The target is small ribosomal subunit protein uS11 from Coprothermobacter proteolyticus, and the starting design is a 123-residue nanobody.

Target sequence: MAQKKRKERRYVPYGVAHIHSTFNNTIITITDPNGAVLAWASGGFFFKGTRKGTPYAAQLASESVAKKVQQTYGMKEIDVFVKGPGPGRETAIRALQAVGLDVKSIKDVTPIPHNGCRPPKARRV

Starting design: QVQLVESGGGVVQPGRSLRLSCAASGFTLSDYAMGWYRQAPGKQRELVASIISIFGRTNYADSVKGRFTISRDNSKNTMYLQMNSLKPEDTAVYYCARFRSLRRFGPEYVEYWGQGTQVTVSS

Here is the predicted structure of the unmutated complex.
């Protein structure tokens, strides 16, 4: 009787990375082309407090998830969607490339708020 | 349909300036790695400058550093090459290019080329 049963691997050569980078944390989620989550990581996996929002935390999180999808799914190519102004956003993307994923495009999907009807500052005129 | 249309080439005297434009359609220019190549007669295309817009990162061939500046205007979906202090050795057809990925910048990794615009620097 087998002591351990491995799950049969699924080949996913192309995927999508979703990076949400804030000043407090960076979260990297990699999906298949249909949006099903394959793996994710965050700076909080490696650090607590203010350190989890650093570029270094983003690098470690991104390396971890990139290696996992590469090893588990044979992923080779990826499109990136990035949201938020955090300091880890470039670092996270560069780490995907450094692991060996071929980043084809990067789109900034930070929402543009529809709340410009009233300026917040109208006292000085 | 992805299209890249260069303009702004011409004949100028040494020491003068030109600004090349590359109007992009069919995609958002800032989503991709973009570059300028040039090809002098009898030579291979060489990378002149590249830009990864989301990072504000630029790179230049050693022969043009300090003289050329790559930039873009996202509202016009247009990339530029400002060429200052032009020399006769800058004479070439200049092409704008969209790369297949952000890692590799040889001409074999260019996904789309523009038609080219001639720059001639002569007395």
């Amino acid at each position: 009787m087998a002591q351990k049963k491995r799950k049969e691997r699924r080949y996913v050569p192309y995927g999508v990375a979703h990076i949400h980078s804030t000043f407090n944390n960076t979260i990297i989620t990699i999906t298949d082309p249909n949006g099903a989550v394959l793996a994710w990581a965050s700076g909080g996996f490696f650090f607590k407090g203010t350190r989890k929002g650093t570029p270094y935390a983003a690098q470690l999180a991104s390396e971890s998830v990139a290696k996992k999808v590469q090893q588990t799914y044979g992923m080779k190519e990826i499109d990136v969607f990035v949201k938020g102004p955090g300091p880890g956003r470039e670092t996270a993307i560069r780490a995907l490339q450094a692991v060996g994923l071929d980043v084809k495009s990067i789109k900034d999907v930070t929402p543009i708020p529809h709340n410009g009807c009233r300026p917040p500052k109208a006292r000085r005129v | 349909q992805v299209q890249l249309v260069e303009s702004g080439g011409g004949v100028v005297q040494p020491g003068r300036s030109l600004r090349l434009s590359c109007a992009a359609s069919g995609f958002t220019l800032s989503d991709y790695a973009m570059g300028w190549y040039r090809q002098a007669p009898g030579k291979q295309r060489e990378l002149v400058a590249s830009i990864i817009s989301i990072f504000g990162r630029t790179n230049y061939a050693d022969s043009v550093k300090g003289r050329f500046t790559i930039s873009r205007d996202n509202s016009k979906n247009t990339m530029y090459l400002q060429m200052n202090s032009l020399k006769p050795e800058d004479t070439a057809v200049y092409y704008c290019a969209r790369f297949r990925s952000l890692r590799r910048f040889g001409p074999e990794y260019v996904e789309y080329w523009g038609q080219g615009t001639q720059v001639t620097v002569s007395s």

All structures and outcomes here are computed, and none is confirmed by experiment. Numbering runs sequentially along each chain, without an antibody scheme.

The binder sits against a target strand (Ser105 to Asp108), the loop before it and a neighbouring helix. In CDR1, Asp31 makes a backbone-to-backbone hydrogen bond with target Ile106 and a salt bridge with Lys107, while Tyr32 rests against target Ser105. In CDR2, Ile54 meets target Ile106, Phe55 covers target Glu90, Ile93 and Ile106, and Arg57 lies near the like-charged target Arg94.

In CDR3, Arg100 forms salt bridges with target Glu77 and Asp102. Binder Leu102 pairs its backbone with that of target Val103 and contacts Val103, Lys104 and Ile106. Binder Arg103 hydrogen-bonds to the target backbone at Gln97 and Gly100.

## Variant 1: positions 30 and 102

Per the model, isoleucine in place of Ser30 with serine in place of Leu102 probably leaves recognition of the target intact. Position 30 only grazes target Ile106 either way. Binder Ser102 gives up leucine's packing but keeps the backbone bond to target Val103. Binder Asp31 loses its salt bridge, while Ser53 gains contact with target Ile106, which may compensate. The starting sequence remains the working design.

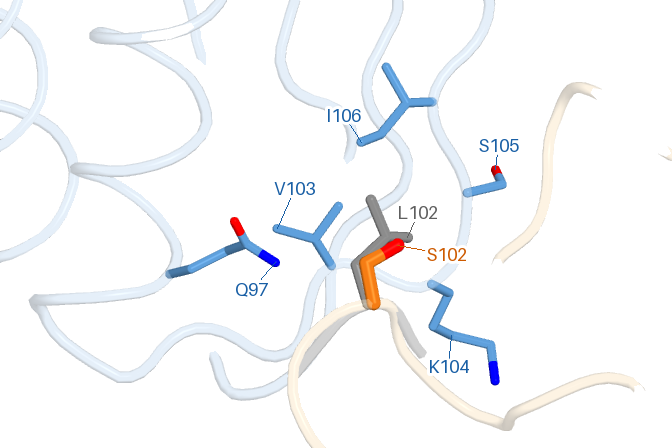
Serine (new, orange) in place of Leu102 (old, gray), with target Gln97 and Val103 to Ile106 in blue. Each close-up shows one of several predicted models, with close polar atoms joined by dashes; some don't hold up in repeat predictions, and the text doesn't count them.

## Variant 2: positions 31 and 57

With asparagine in place of Asp31 and lysine in place of Arg57, the modelled complex seems far more loosely bound. Asparagine removes the charge that pairs with target Lys107, and lysine keeps position 57 positive. The binder cannot be placed reliably, so contacts offer no explanation. Both replacements are dropped.

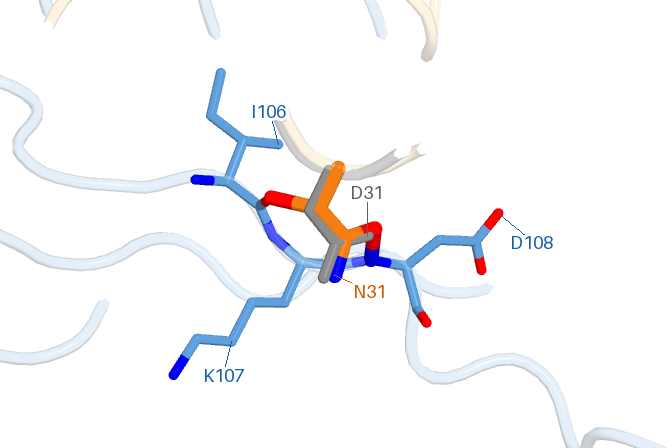
Asparagine in place of Asp31, with the old binder laid onto the new pose, beside target Ile106, Lys107 and Asp108.

## Variant 3: positions 102 and 103

If tyrosine is put in place of Leu102 and histidine in place of Arg103, the binder is predicted to bind far worse. The original pair holds the target around Gln97 and Val103, whereas the variant has no dependable binding geometry. Neither replacement can be singled out, and neither is kept.

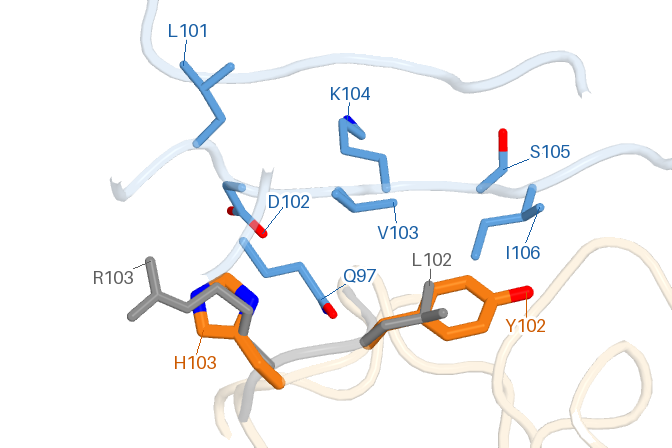
Tyrosine in place of Leu102 and histidine in place of Arg103, with target Gln97 and Leu101 to Ile106.

## Variant 4: positions 31 and 107

The binder with aspartate in place of Pro107 and asparagine in place of Asp31 underperforms the working design by a wide margin in predicted binding. Binder Pro107 has no steady target contact, but proline restricts the backbone and might help shape CDR3. The variant's placement is too uncertain to check this. The working design stands.

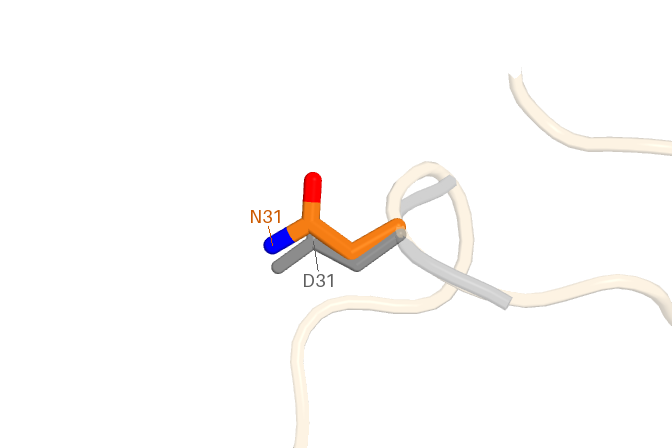
Asparagine in place of Asp31, with the old binder laid onto the new pose and no target residue near enough to draw.

## Variant 5: positions 31 and 103

The variant with asparagine in place of Asp31 and glycine in place of Arg103, set against the working design, is a weaker predicted binder. Binder Asn31 keeps the backbone bond to target Ile106 but loses the Lys107 salt bridge. Binder Gly103 merely brushes target Gln97, forfeiting arginine's hydrogen bonds. These polar losses may outweigh new packing, including that of binder Arg57 against target Arg94. Neither replacement is retained.

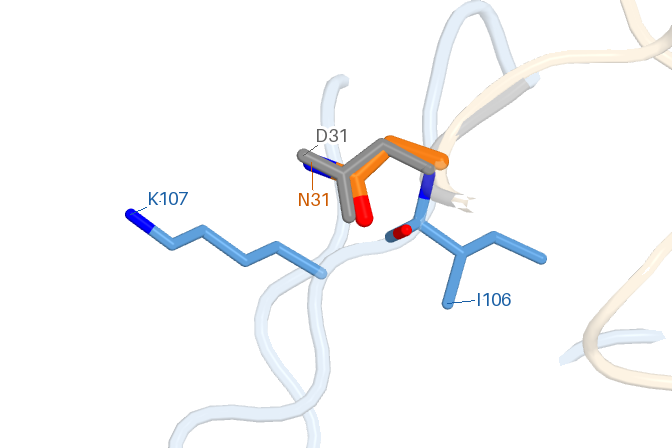
Asparagine in place of Asp31, beside target Ile106 and Lys107.

## Variant 6: positions 102 and 104

The change is isoleucine in place of Leu102 and glycine in place of Arg104, and the computed hold on the target is tighter. Binder Ile102 keeps the contacts with target Val103 and Ile106, and trades Lys104 for packing and a backbone hydrogen bond to Gln97. Binder position 104 makes no steady contact either way, though shedding a positive charge may suit this basic target. The contributions cannot be separated, and both replacements enter the working design.

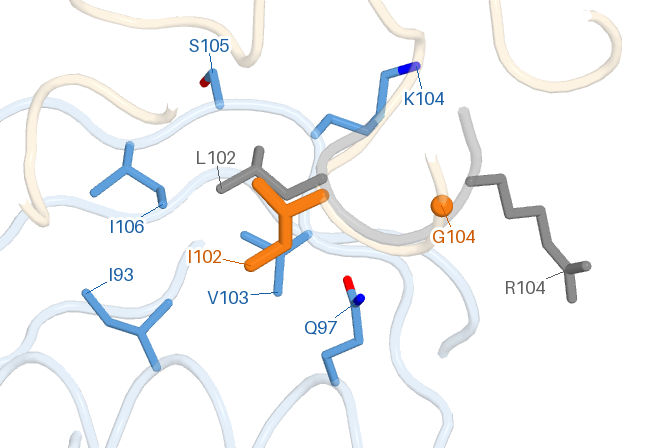
Isoleucine in place of Leu102 and glycine in place of Arg104, with target Ile93, Gln97 and Val103 to Ile106.

## Variant 7: positions 102 and 105

Per the model, leucine in place of both Ile102 and Phe105 probably impairs recognition severely. Binder Leu102 packs as isoleucine does but loses the hydrogen bond to target Gln97, and binder Arg103 loses its bond to target Gly100. CDR2 contacts shift from target Arg94 to Arg89. Binder position 105 has no steady target contact, so any effect there is presumably indirect, perhaps through loop shape. Ile102 and Phe105 stay.

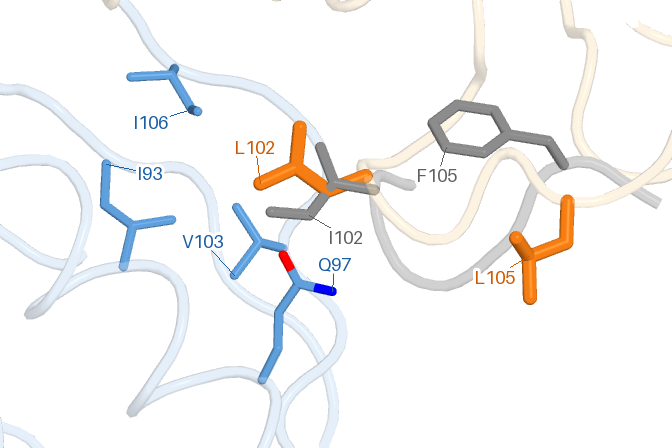
Leucine in place of Ile102 and Phe105, with target Ile93, Gln97, Val103 and Ile106.

## Variant 8: positions 56 and 109

With aspartate in place of Gly56 and asparagine in place of Tyr109, the modelled complex seems far more tightly bound. Neither position touches the target consistently before or after, so contacts do not explain the gain. Longer-range attraction to the basic target or altered loop shape might contribute. Both replacements carry forward.

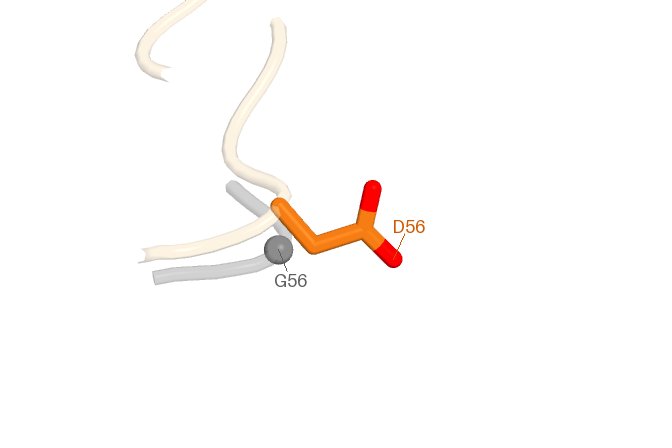
Aspartate in place of Gly56, with no target residue near enough to draw.

## Variant 9: position 57

If glutamate is put in place of Arg57, the binder is expected to bind slightly better. In the working design, arginine forms a salt bridge with target Glu90 but sits near Arg94. Glutamate reverses this, bridging to Arg94 while sitting near Glu90. Each choice mixes attraction with repulsion, which may be why the gain is small. Glu57 is kept.

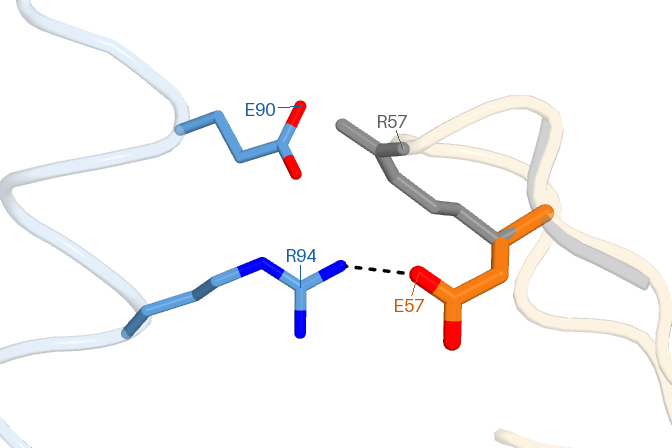
Glutamate in place of Arg57, with target Glu90 and Arg94.

## Variant 10: position 102

The binder with tyrosine in place of Ile102 roughly matches the working design in predicted binding. The backbone bond to target Val103 persists, and the ring exchanges packing against target Gln97 for Lys104 and Ser105. This tolerance suggests that tyrosine alone does not explain variant 3, although the surrounding sequence differs. Ile102 stays.

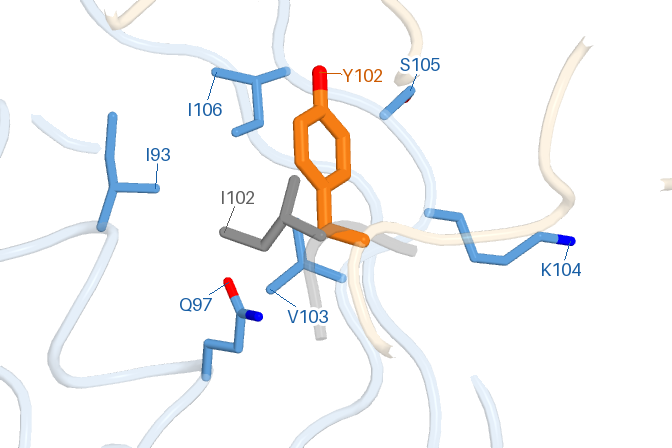
Tyrosine in place of Ile102, with target Ile93, Gln97 and Val103 to Ile106.

## Variant 11: positions 28 and 54

The variant with aspartate in place of Thr28 and methionine in place of Ile54 is a weaker predicted binder than the working design. Binder Asp28, like threonine, only skims target Lys107. Binder Met54 retains target Ile106 and Asp108 and also reaches Val82. Its flexibility might carry a cost, but the contacts do not clearly explain the decline or assign it to either replacement. Both are dropped.

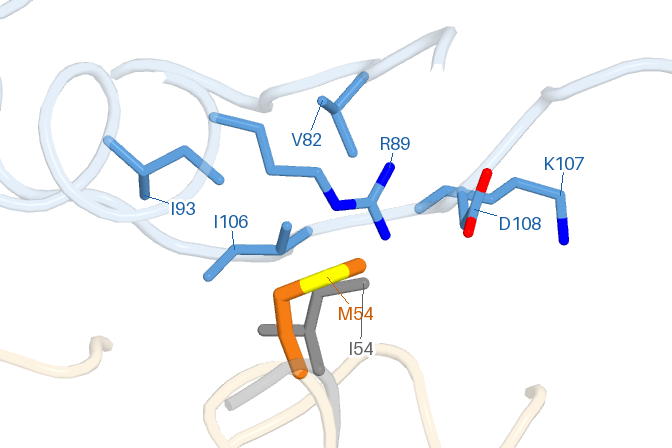
Methionine in place of Ile54, with target Val82, Arg89, Ile93 and Ile106 to Asp108.

## Variant 12: position 102

The change is phenylalanine in place of Ile102, and the computed hold is slightly looser. The ring lies along target Val103 to Ile106 and the backbone pairing survives. It lacks both isoleucine's packing and tyrosine's backbone bond at target Gln97, a possible small cost despite new contacts from binder Arg103. The working design is unchanged.

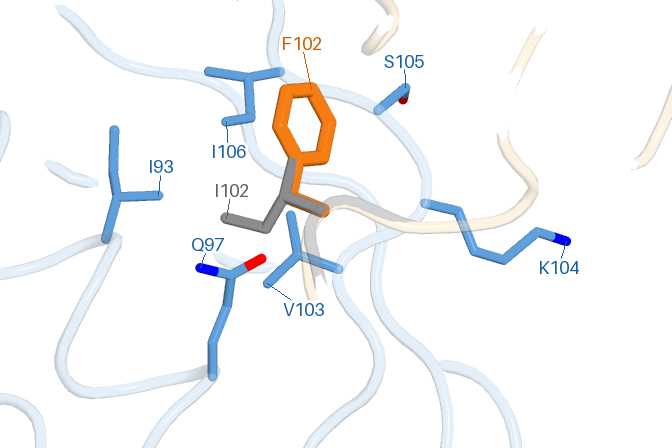
Phenylalanine in place of Ile102, with target Ile93, Gln97 and Val103 to Ile106.

## Variant 13: position 31

Per the model, asparagine in place of Asp31 probably leaves recognition intact. The salt bridge to target Lys107 goes, but the backbone bond to Ile106 remains. Binder Asp56 and Arg100 gain salt bridges to target Arg124 and Glu77, respectively. The charge at 31 thus appears dispensable here, so variants 2, 4 and 5 may reflect their other replacements or the earlier background. Asp31 stays.

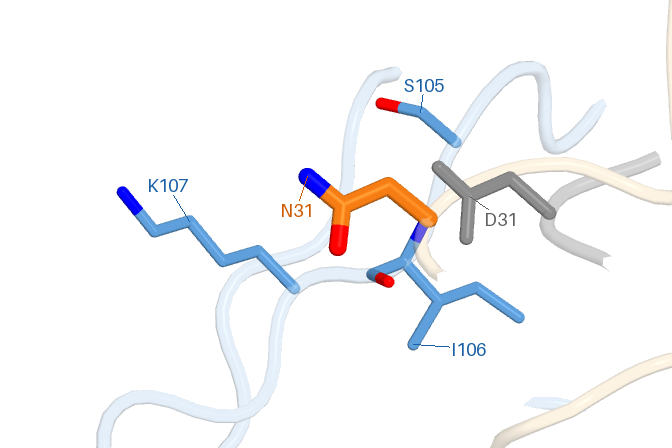
Asparagine in place of Asp31, with target Ser105, Ile106 and Lys107.

## Variant 14: position 32

With serine in place of Tyr32, the modelled complex seems more loosely bound. Tyrosine lies against target Lys104 and Ser105, whereas serine scarcely reaches Lys104. Binder Arg103 also loses a salt bridge with target Asp102. New contacts elsewhere apparently cannot make up for the missing ring, and Tyr32 is retained.

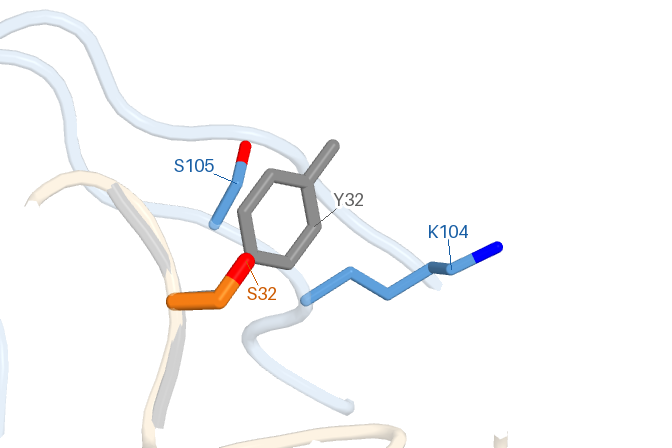
Serine in place of Tyr32, with target Lys104 and Ser105.

## The resulting design

The best design is variant 9, which carries Asp56, Glu57, Ile102, Gly104 and Asn109. It is predicted to bind far better than the start, with a confidently modelled interface.

Final sequence: QVQLVESGGGVVQPGRSLRLSCAASGFTLSDYAMGWYRQAPGKQRELVASIISIFDETNYADSVKGRFTISRDNSKNTMYLQMNSLKPEDTAVYYCARFRSIRGFGPENVEYWGQGTQVTVSS

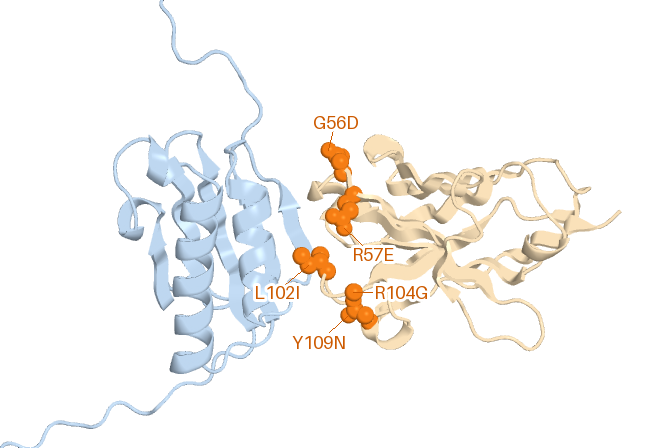
The whole final complex, with the target pale blue, the binder pale orange and side chains that differ from the start as orange spheres.

The predictions favor a binder that pairs its backbone with target Ile106 and Val103 through positions 31 and 102. Position 31 accepts aspartate or, in the final background, asparagine. Position 102 does best with isoleucine or tyrosine, with phenylalanine slightly behind. Around these anchors, the binder uses a large side chain at 32 against the strand, hydrophobic Ile54 and Phe55 across strand and helix, and Arg103 at the target loop. Glutamate at 57, facing target Arg94, is slightly preferred to arginine.

The predictions also favor Asp56 with Asn109, and every retained step makes the binder less positive, though an acid at 28 paired with Met54 fares worse. They argue against shrinking Tyr32 to serine. Replacing binder Ile54, Arg103, Phe105 or Pro107 also looks risky, but that evidence comes only from paired replacements.